Fitting a minibinder to a Corynebacterium HNH endonuclease

The starting design was an 89-residue minibinder that lay against its target through its third helix and the loop after it. The target was a NUMOD4 motif-containing HNH endonuclease, possibly just one domain, from an unclassified Corynebacterium. All structures and binding outcomes here were computed, with no measured affinities behind them.

Target sequence: MAVSHISNQEVWKQIAGYEGLYEVSNRGRVRSLDRVAANGRKFKGKVLRTVTNHNGHIRVMLHKDRKPKYHWVHRLVLEAFVGPRPENYDACHNNGIPDDNRPENLRWDTRSANAKDRVLHGNHYNYEKEKCPRGHLLVQPNLKPADYKRGWRNCLACARAKNTIYSRPGLKDDFQRIADARYEAIMNR

Starting binder: NEDDEELLEKDFSNLTIEEAEEYLERAKEAYKNGKIDDDQRMQLAYSIQLGVLDGAGIPLEGADEFNGFSDSDELLDYVESKLEKLASQ

In silico complex, binder last:
């Protein structure tokens, strides 16, 4: 006898601060709601297009009172399905896959635990192949030390190139070339 | 007089198309000069578009079409095309 094929039905919950405007689901989707404008025109709700960031996280733009704001979908899911963010906690993915935003794959945890999980689960998302906007791998030794201690992965080569440009403004148009040279020097030590 | 950093805090309401075009050009210059990043320019372009819809009396409930652009250049091109269409009406 086949035990249940209970479908994981999509459940939608309102987003705090956007009640009546937007909802988030247990599949990590965000939708606008059916609305009637002041002039009587009806607008059907729809699932919103989202953007994947370079680190794999999903973001969405929501607007209220003519003010648009970016939101991380995994935070919206946690807030709606689990509860409000505790002070000094970050949203974390249990399996290390940053676009898997089902609530059962999410937790609130400390920033240091989140940084450790990213290292532990790096192979799932393949963080070792992540690159900065100029094409440099975001791996040691090319990680800015101060930022790395805080759990951020920022390109050391680009930071050094910016310092060079700050000292010699006439080199601005050579930023990519300078950053590439710094990157090769860093990676070949 | 507003500087480029004040753009991030500005409430864009009841804009004419001409005002929106001026603010979009200021956003482009601020980005070119490194004063704002891509996410900030994205939010500005969206805010300016909402201000134009407001100024034209067009319901903001239909603004979902301005979501999902991968970078602010793409959103700016789309907003400018919509301003041109609106101006031709």
């Amino acid at each position: 006898m086949a035990v249940s094929h209970i479908s994981n039905q999509e459940v939608w919950k309102q987003i705090a601060g956007y009640e009546g405007l937007y909802e988030v689901s247990n599949r990590g989707r965000v939708r606008s709601l059916d609305r009637v404008a002041a002039n009587g025109r009806k607008f059907k709700g729809k699932v919103l297009r989202t953007v994947t960031n370079h680190n794999g996280h999903i973001r969405v733009m929501l607007h209220k009172d003519r003010k648009p704001k970016y939101h991380w979908v995994h935070r919206l899911v946690l807030e709606a399905f689990v509860g409000p963010r505790p002070e000094n906690y970050d949203a974390c993915h249990n399996n290390g896959i940053p676009d898997d935003n089902r609530p059962e794959n999410l937790r609130w945890d400390t920033r240091s635990a989140n940084a450790k999980d990213r290292v532990l689960h790096g192979n799932h998302y393949n963080y070792e192949k992540e690159k900065c906007p100029r094409g440099h791998l975001l791996v040691q030794p090319n990680l800015k030390p101060a930022d790395y201690k805080r759990g951020w992965r920022n390109c050391l080569a680009c930071a050094r190139a910016k310092n060079t440009i700050y000292s010699r403004p006439g080199l601005k148009d050579d930023f990519q070339r300078i950053a590439d040279a710094r990157y090769e020097a860093i990676m070949n030590r | 007089n507003e500087d480029d950093e004040e753009l991030l805090e500005k409430d864009f309401s009841n804009l004419t198309i001409e005002e929106a075009e001026e603010y979009l050009e200021r956003a482009k210059e601020a980005y070119k000069n490194g004063k704002i990043d891509d996410d900030q320019r994205m939010q500005l372009a969206y805010s300016i578009q909402l201000g134009v819809l407001d100024g034209a009396g067009i319901p903001l409930e239909g603004a979902d079409e301005f979501n999902g652009f991968s970078d602010s250049d793409e959103l700016l091109d789309y907003v400018e095309s919509k301003l041109e269409k609106l101006a031709s009406q």

Helix 3 of the binder covered the target's strand residues M61, H63, P68 and Y70, with binder D39 forming a salt bridge to R59. The following loop reached the target's R35, A37, F43 and R49, while binder D11 paired with target R66. Each mutant was compared with the working design, the best one up to that point.

The first mutant, L60->E/D64->N/F69->L, came out behind in the prediction. E60 hydrogen-bonded to target H63 and the R66 backbone, where leucine had only rested against R66. Neutral N64 bonded to target Y22 and H63 but gave up the aspartate's salt bridge to R35 and hydrogen bond to S32. Position 69 remained peripheral. The binder shifted, so the new bonds may not have repaid the loss of the old anchor.

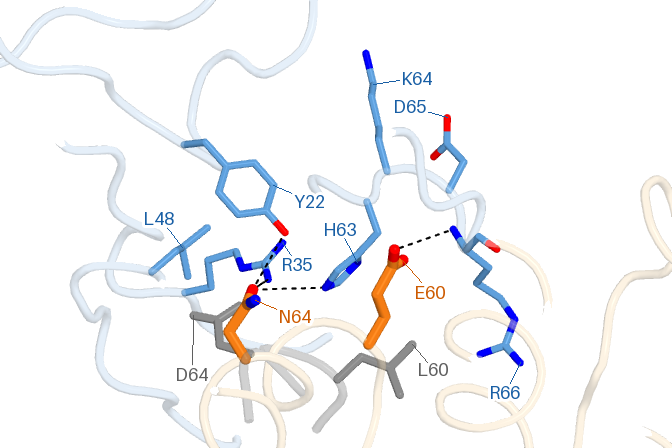
D64->N and L60->E near target R35, H63 and R66, with old side chains gray, new ones orange and target residues blue. The close-ups each come from a single predicted structure, whose polar contacts are dashed; the description keeps to bonds found in a majority of the models.

M42->L/E61->P/N67->D was strongly disfavored by the calculation, and no reliable pose emerged. Binder E61 had made a backbone hydrogen bond to target R35, and N67 had bonded to the M61 backbone. Proline lacks a backbone NH and aspartate lacks asparagine's side-chain donor, so either could have unsettled the loop.

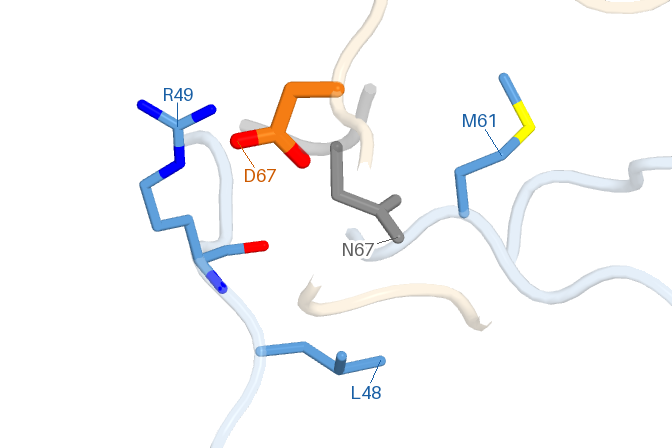
N67->D laid onto the earlier pose, beside target L48, R49 and M61.

M42->L/Q43->H/D54->G scored below the working design. L42 kept target Y70 but lost M61. H43 traded contacts with target M61, K69 and Y70 for P68 and a bond to its backbone, and G54 scarcely reached R66. The pose moved and binder D11 lost its salt bridge, suggesting a looser seat for the helix.

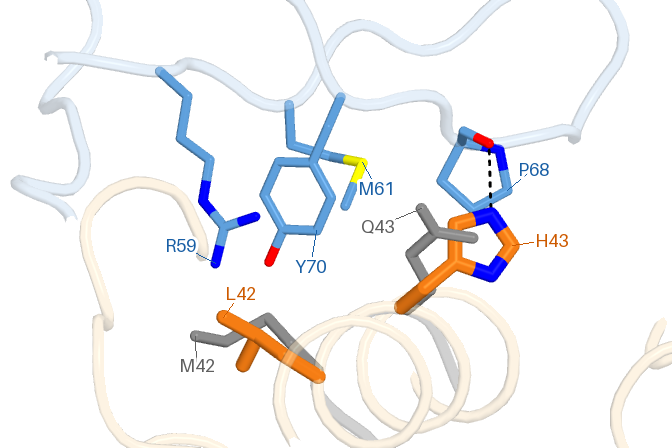
Q43->H and M42->L near target R59, M61, P68 and Y70, with the old binder laid onto the new pose.

M42->Q/Y46->H brought a predicted loss. Q42 found a hydrogen bond to target R59 but left M61, and the smaller ring of H46 no longer met H63. The binder's D11 salt bridge went too. More polar side chains were perhaps a poorer cover for this largely nonpolar patch.

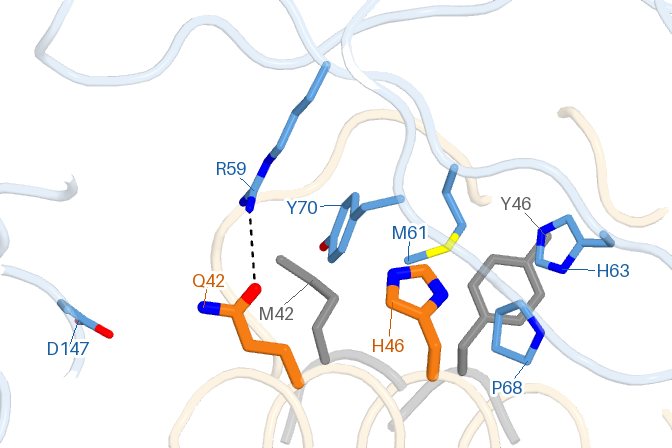
Y46->H and M42->Q near target R59, M61, H63 and Y70, with the old binder laid onto the new pose.

F12->K/D39->V/D64->Y fell far behind in the prediction and could not be placed with confidence. It removed the acids that had paired with target R59 and R35, and put a lysine near R66. All three were plausibly poor matches for a basic surface.

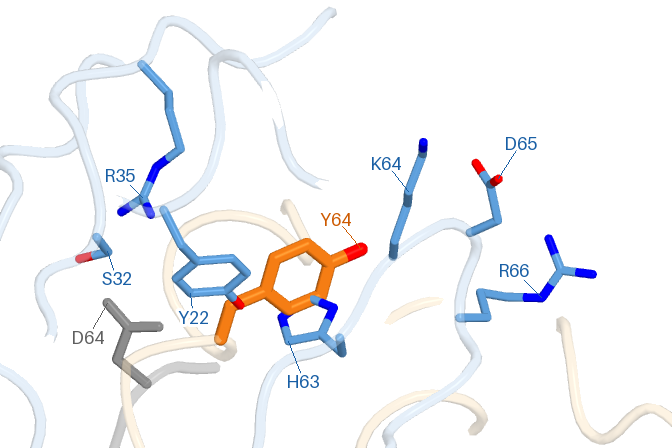
D64->Y laid onto the earlier pose, near target S32, R35 and H63.

D11->E/A63->D was disfavored by the calculation. E11 kept the charge but lost the salt bridge to target R66, which paired with binder D54 instead. D63 merely grazed target R35, as alanine had grazed H63. The exact reach of the acid at 11 may have mattered.

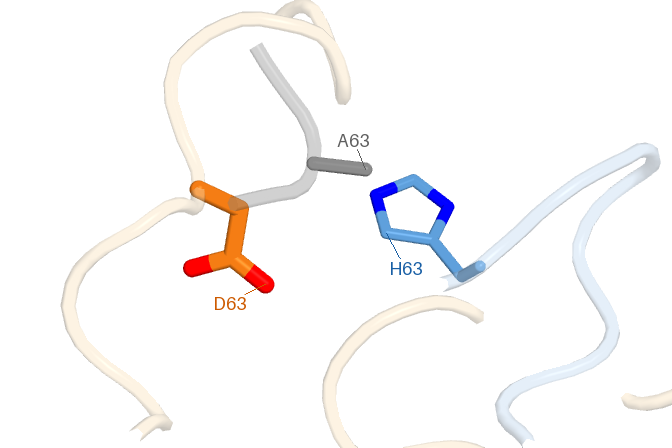
A63->D on the binder, beside target H63.

S47->H/L50->E/D54->Y was predicted to be severely damaging, leaving no dependable pose. The original residues had lain along one helix face against target P68, H63 and R66. Crowding at 47 and 54, or a charge replacing the leucine, could have spoiled that fit.

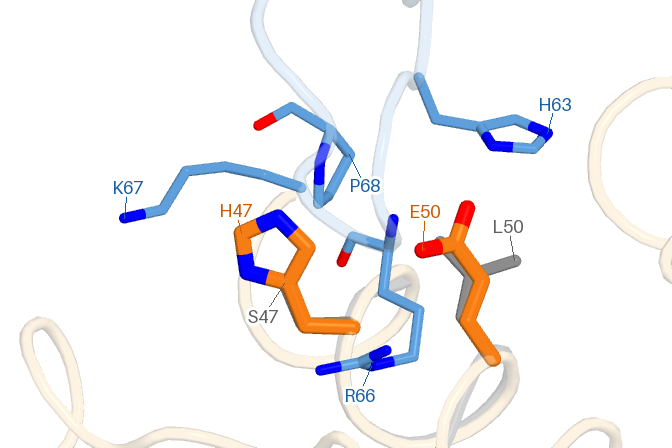
L50->E and S47->H laid onto the earlier pose, near target H63, R66 and P68.

D39->E/L50->F came out ahead in the prediction. F50 kept leucine's contacts with target H63 and R66 and added P68, partners well suited to a broad aromatic ring. Binder F12 also gained a backbone hydrogen bond to R66. E39 stayed against target Y70 but lost the R59 salt bridge. The ring seemed the likelier source of the gain, though neither replacement was tested alone. Both were carried into the working design.

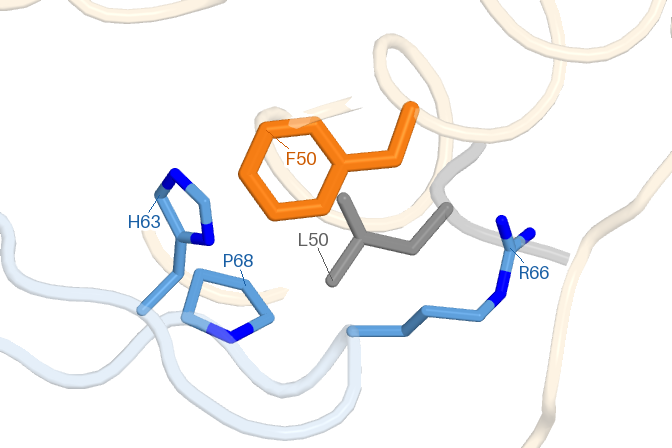
L50->F among target H63, R66 and P68.

F12->M/E39->N scored below this new working design. M12 lost the backbone bond to target R66, and N39 exchanged contact with Y70 for a hydrogen bond to R59. Phenylalanine may have helped by holding its own backbone in position.

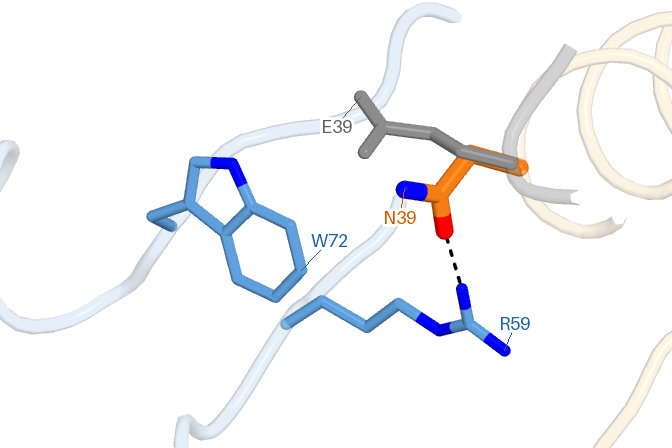
E39->N near target R59 and W72, with the old binder laid onto the new pose.

A large predicted loss followed F12->S/D37->A/E39->S, for which no trustworthy pose was found. Binder F12 and E39 had engaged target R66 and Y70, whereas D37 had no consistent partner. Shrinking these side chains and removing two negative charges may both have contributed.

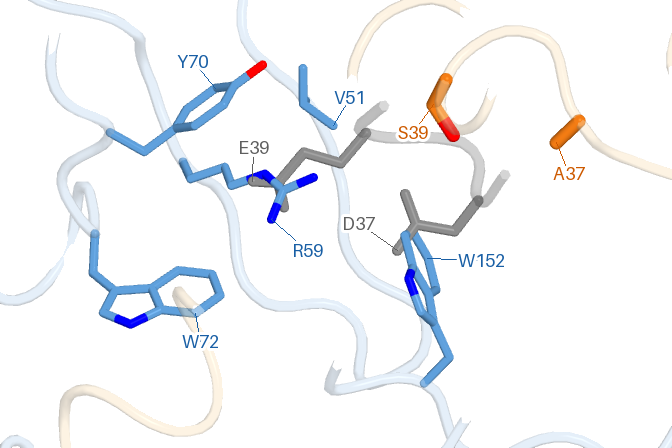
E39->S and D37->A near target R59, Y70 and W72.

K10->A/Q43->E/L60->E was predicted to be advantageous. Position 10 stayed clear of the target, and E43 kept glutamine's contacts with target M61, K69 and Y70, including a bond to the Y70 backbone. E60 hydrogen-bonded to target H63 and the R66 backbone and lay against D65. That network was the most visible change, although the more negative overall charge could also have helped. L60->E had appeared in the first mutant too, but this time binder D64 was retained, a reminder that a replacement is judged with its companions. All three entered the working design.

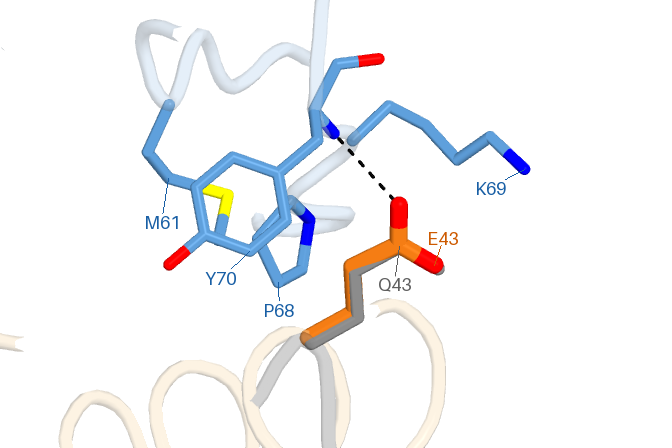
Q43->E near target M61, K69 and Y70, with the old binder laid onto the new pose.

D38->E/E74->D/D77->P scored far below the working design. Binder D38 had by now formed a salt bridge with target R59, which E38 hardly reached. Positions 74 and 77 made no lasting target contact, but proline could have disrupted helix 4. The contacts alone did not explain so large a drop.

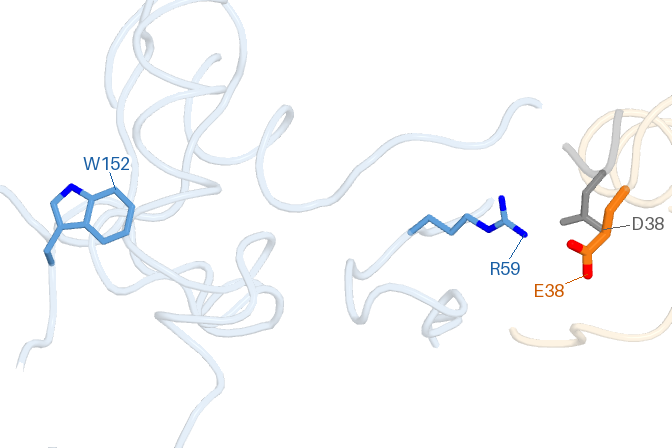
D38->E beside target R59 and W152.

The calculation heavily disfavored E39->D/E60->F. D39 recovered its salt bridge to target R59, but F60 only leaned on R66 and lost all of glutamate's hydrogen bonds. The pose shifted, and binder E43 came away from target Y70. The restored bridge apparently could not make up for the polar network.

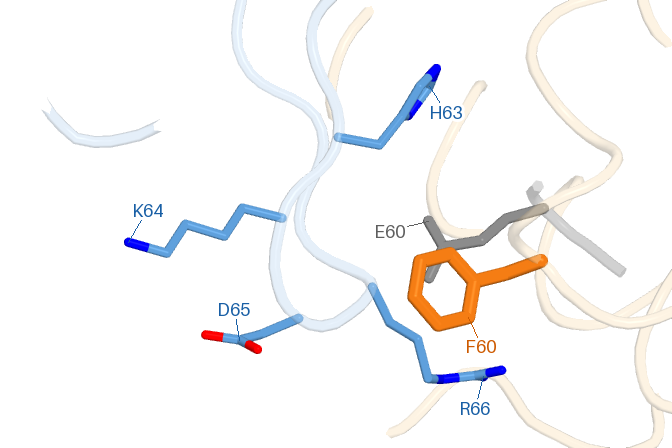
E60->F near target H63, D65 and R66.

E43->D/P59->Q/G68->D produced a steep predicted loss and no credible pose. The shorter acid may have fallen short of target Y70, while glutamine replaced a proline that had nestled against A37 and F43. Binder G68 had little contact, but its flexibility might have served the loop.

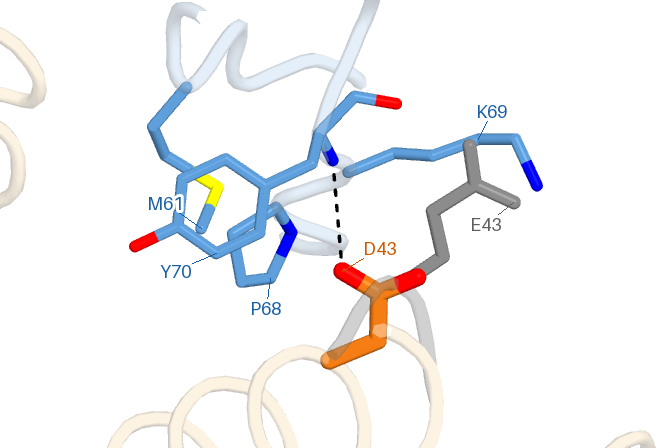
E43->D near target M61, P68, K69 and Y70.

D11->Y/D64->Y/D71->Y was predicted to be very damaging as well, with the binder's placement left unresolved. D71 had no regular partner, but D11 and D64 had formed salt bridges with target R66 and R35, which tyrosine cannot do.

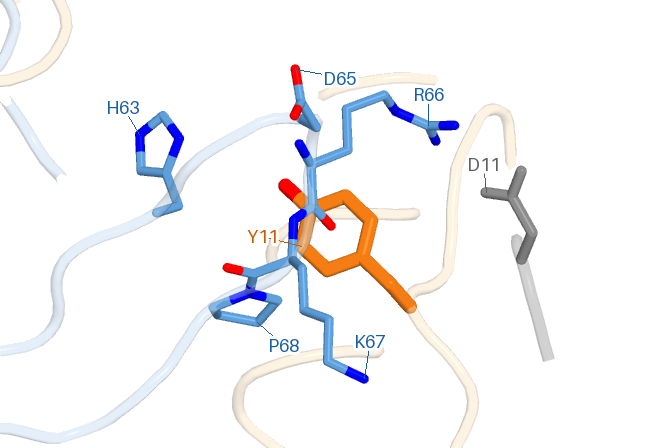
D11->Y laid onto the earlier pose, near target D65, R66 and K67.

F12->W/E60->H came out far behind in the prediction. W12 lost the backbone bond to target R66, and H60 left the H63 site for target F43. In the shifted pose, binder D11 and D38 lost their salt bridges. A new one from binder D54 to R66 evidently did not compensate.

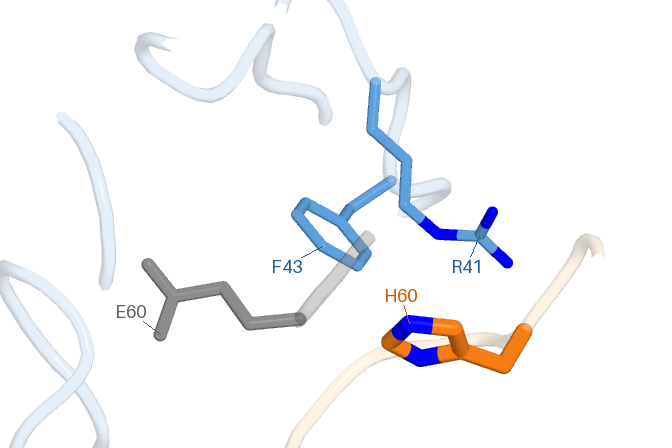
E60->H near target R41 and F43, with the old binder laid onto the new pose.

The best design overall therefore carried K10->A/D39->E/Q43->E/L50->F/L60->E. It scored far above the start, with a confidently predicted interface.

Final binder: NEDDEELLEADFSNLTIEEAEEYLERAKEAYKNGKIDDEQRMELAYSIQFGVLDGAGIPEEGADEFNGFSDSDELLDYVESKLEKLASQ

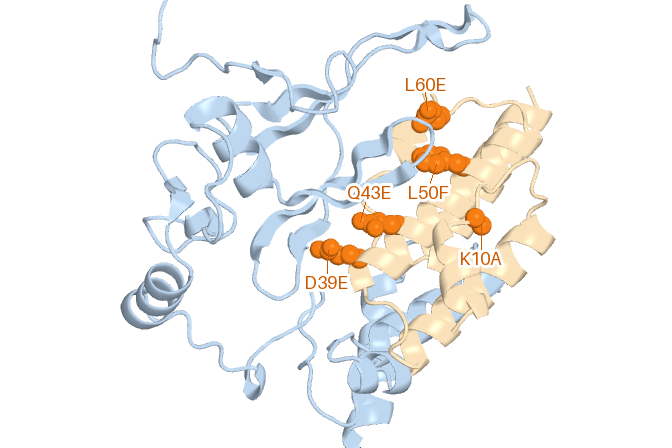
The final complex, with the target pale blue, the binder pale orange and side chains differing from the start as orange spheres.

Since every mutant combined replacements, the lessons for single positions remained inferences. On helix 3, the predictions favored substantial side chains over the target's M61, H63, P68 and Y70: binder M42, Y46 and F50, with small S47 among them and long, acidic E39 and E43 against Y70. In the loop, they favored E60 for hydrogen bonds to target H63 and R66, P59 against A37 and F43, and N67 as a donor to the M61 backbone. Around the edges, they favored aspartates at binder 11, 38 and 64, facing target R66, R59 and R35, with phenylalanine kept at 12.

The calculations argued against mutants that stripped those aspartates of their charge or lengthened the ones at 11 and 38, put rings at 60, made 42 and 46 more polar, or introduced proline at 61 or within helix 4. In the models, this target preferred a well-packed helix flanked by precisely placed acids.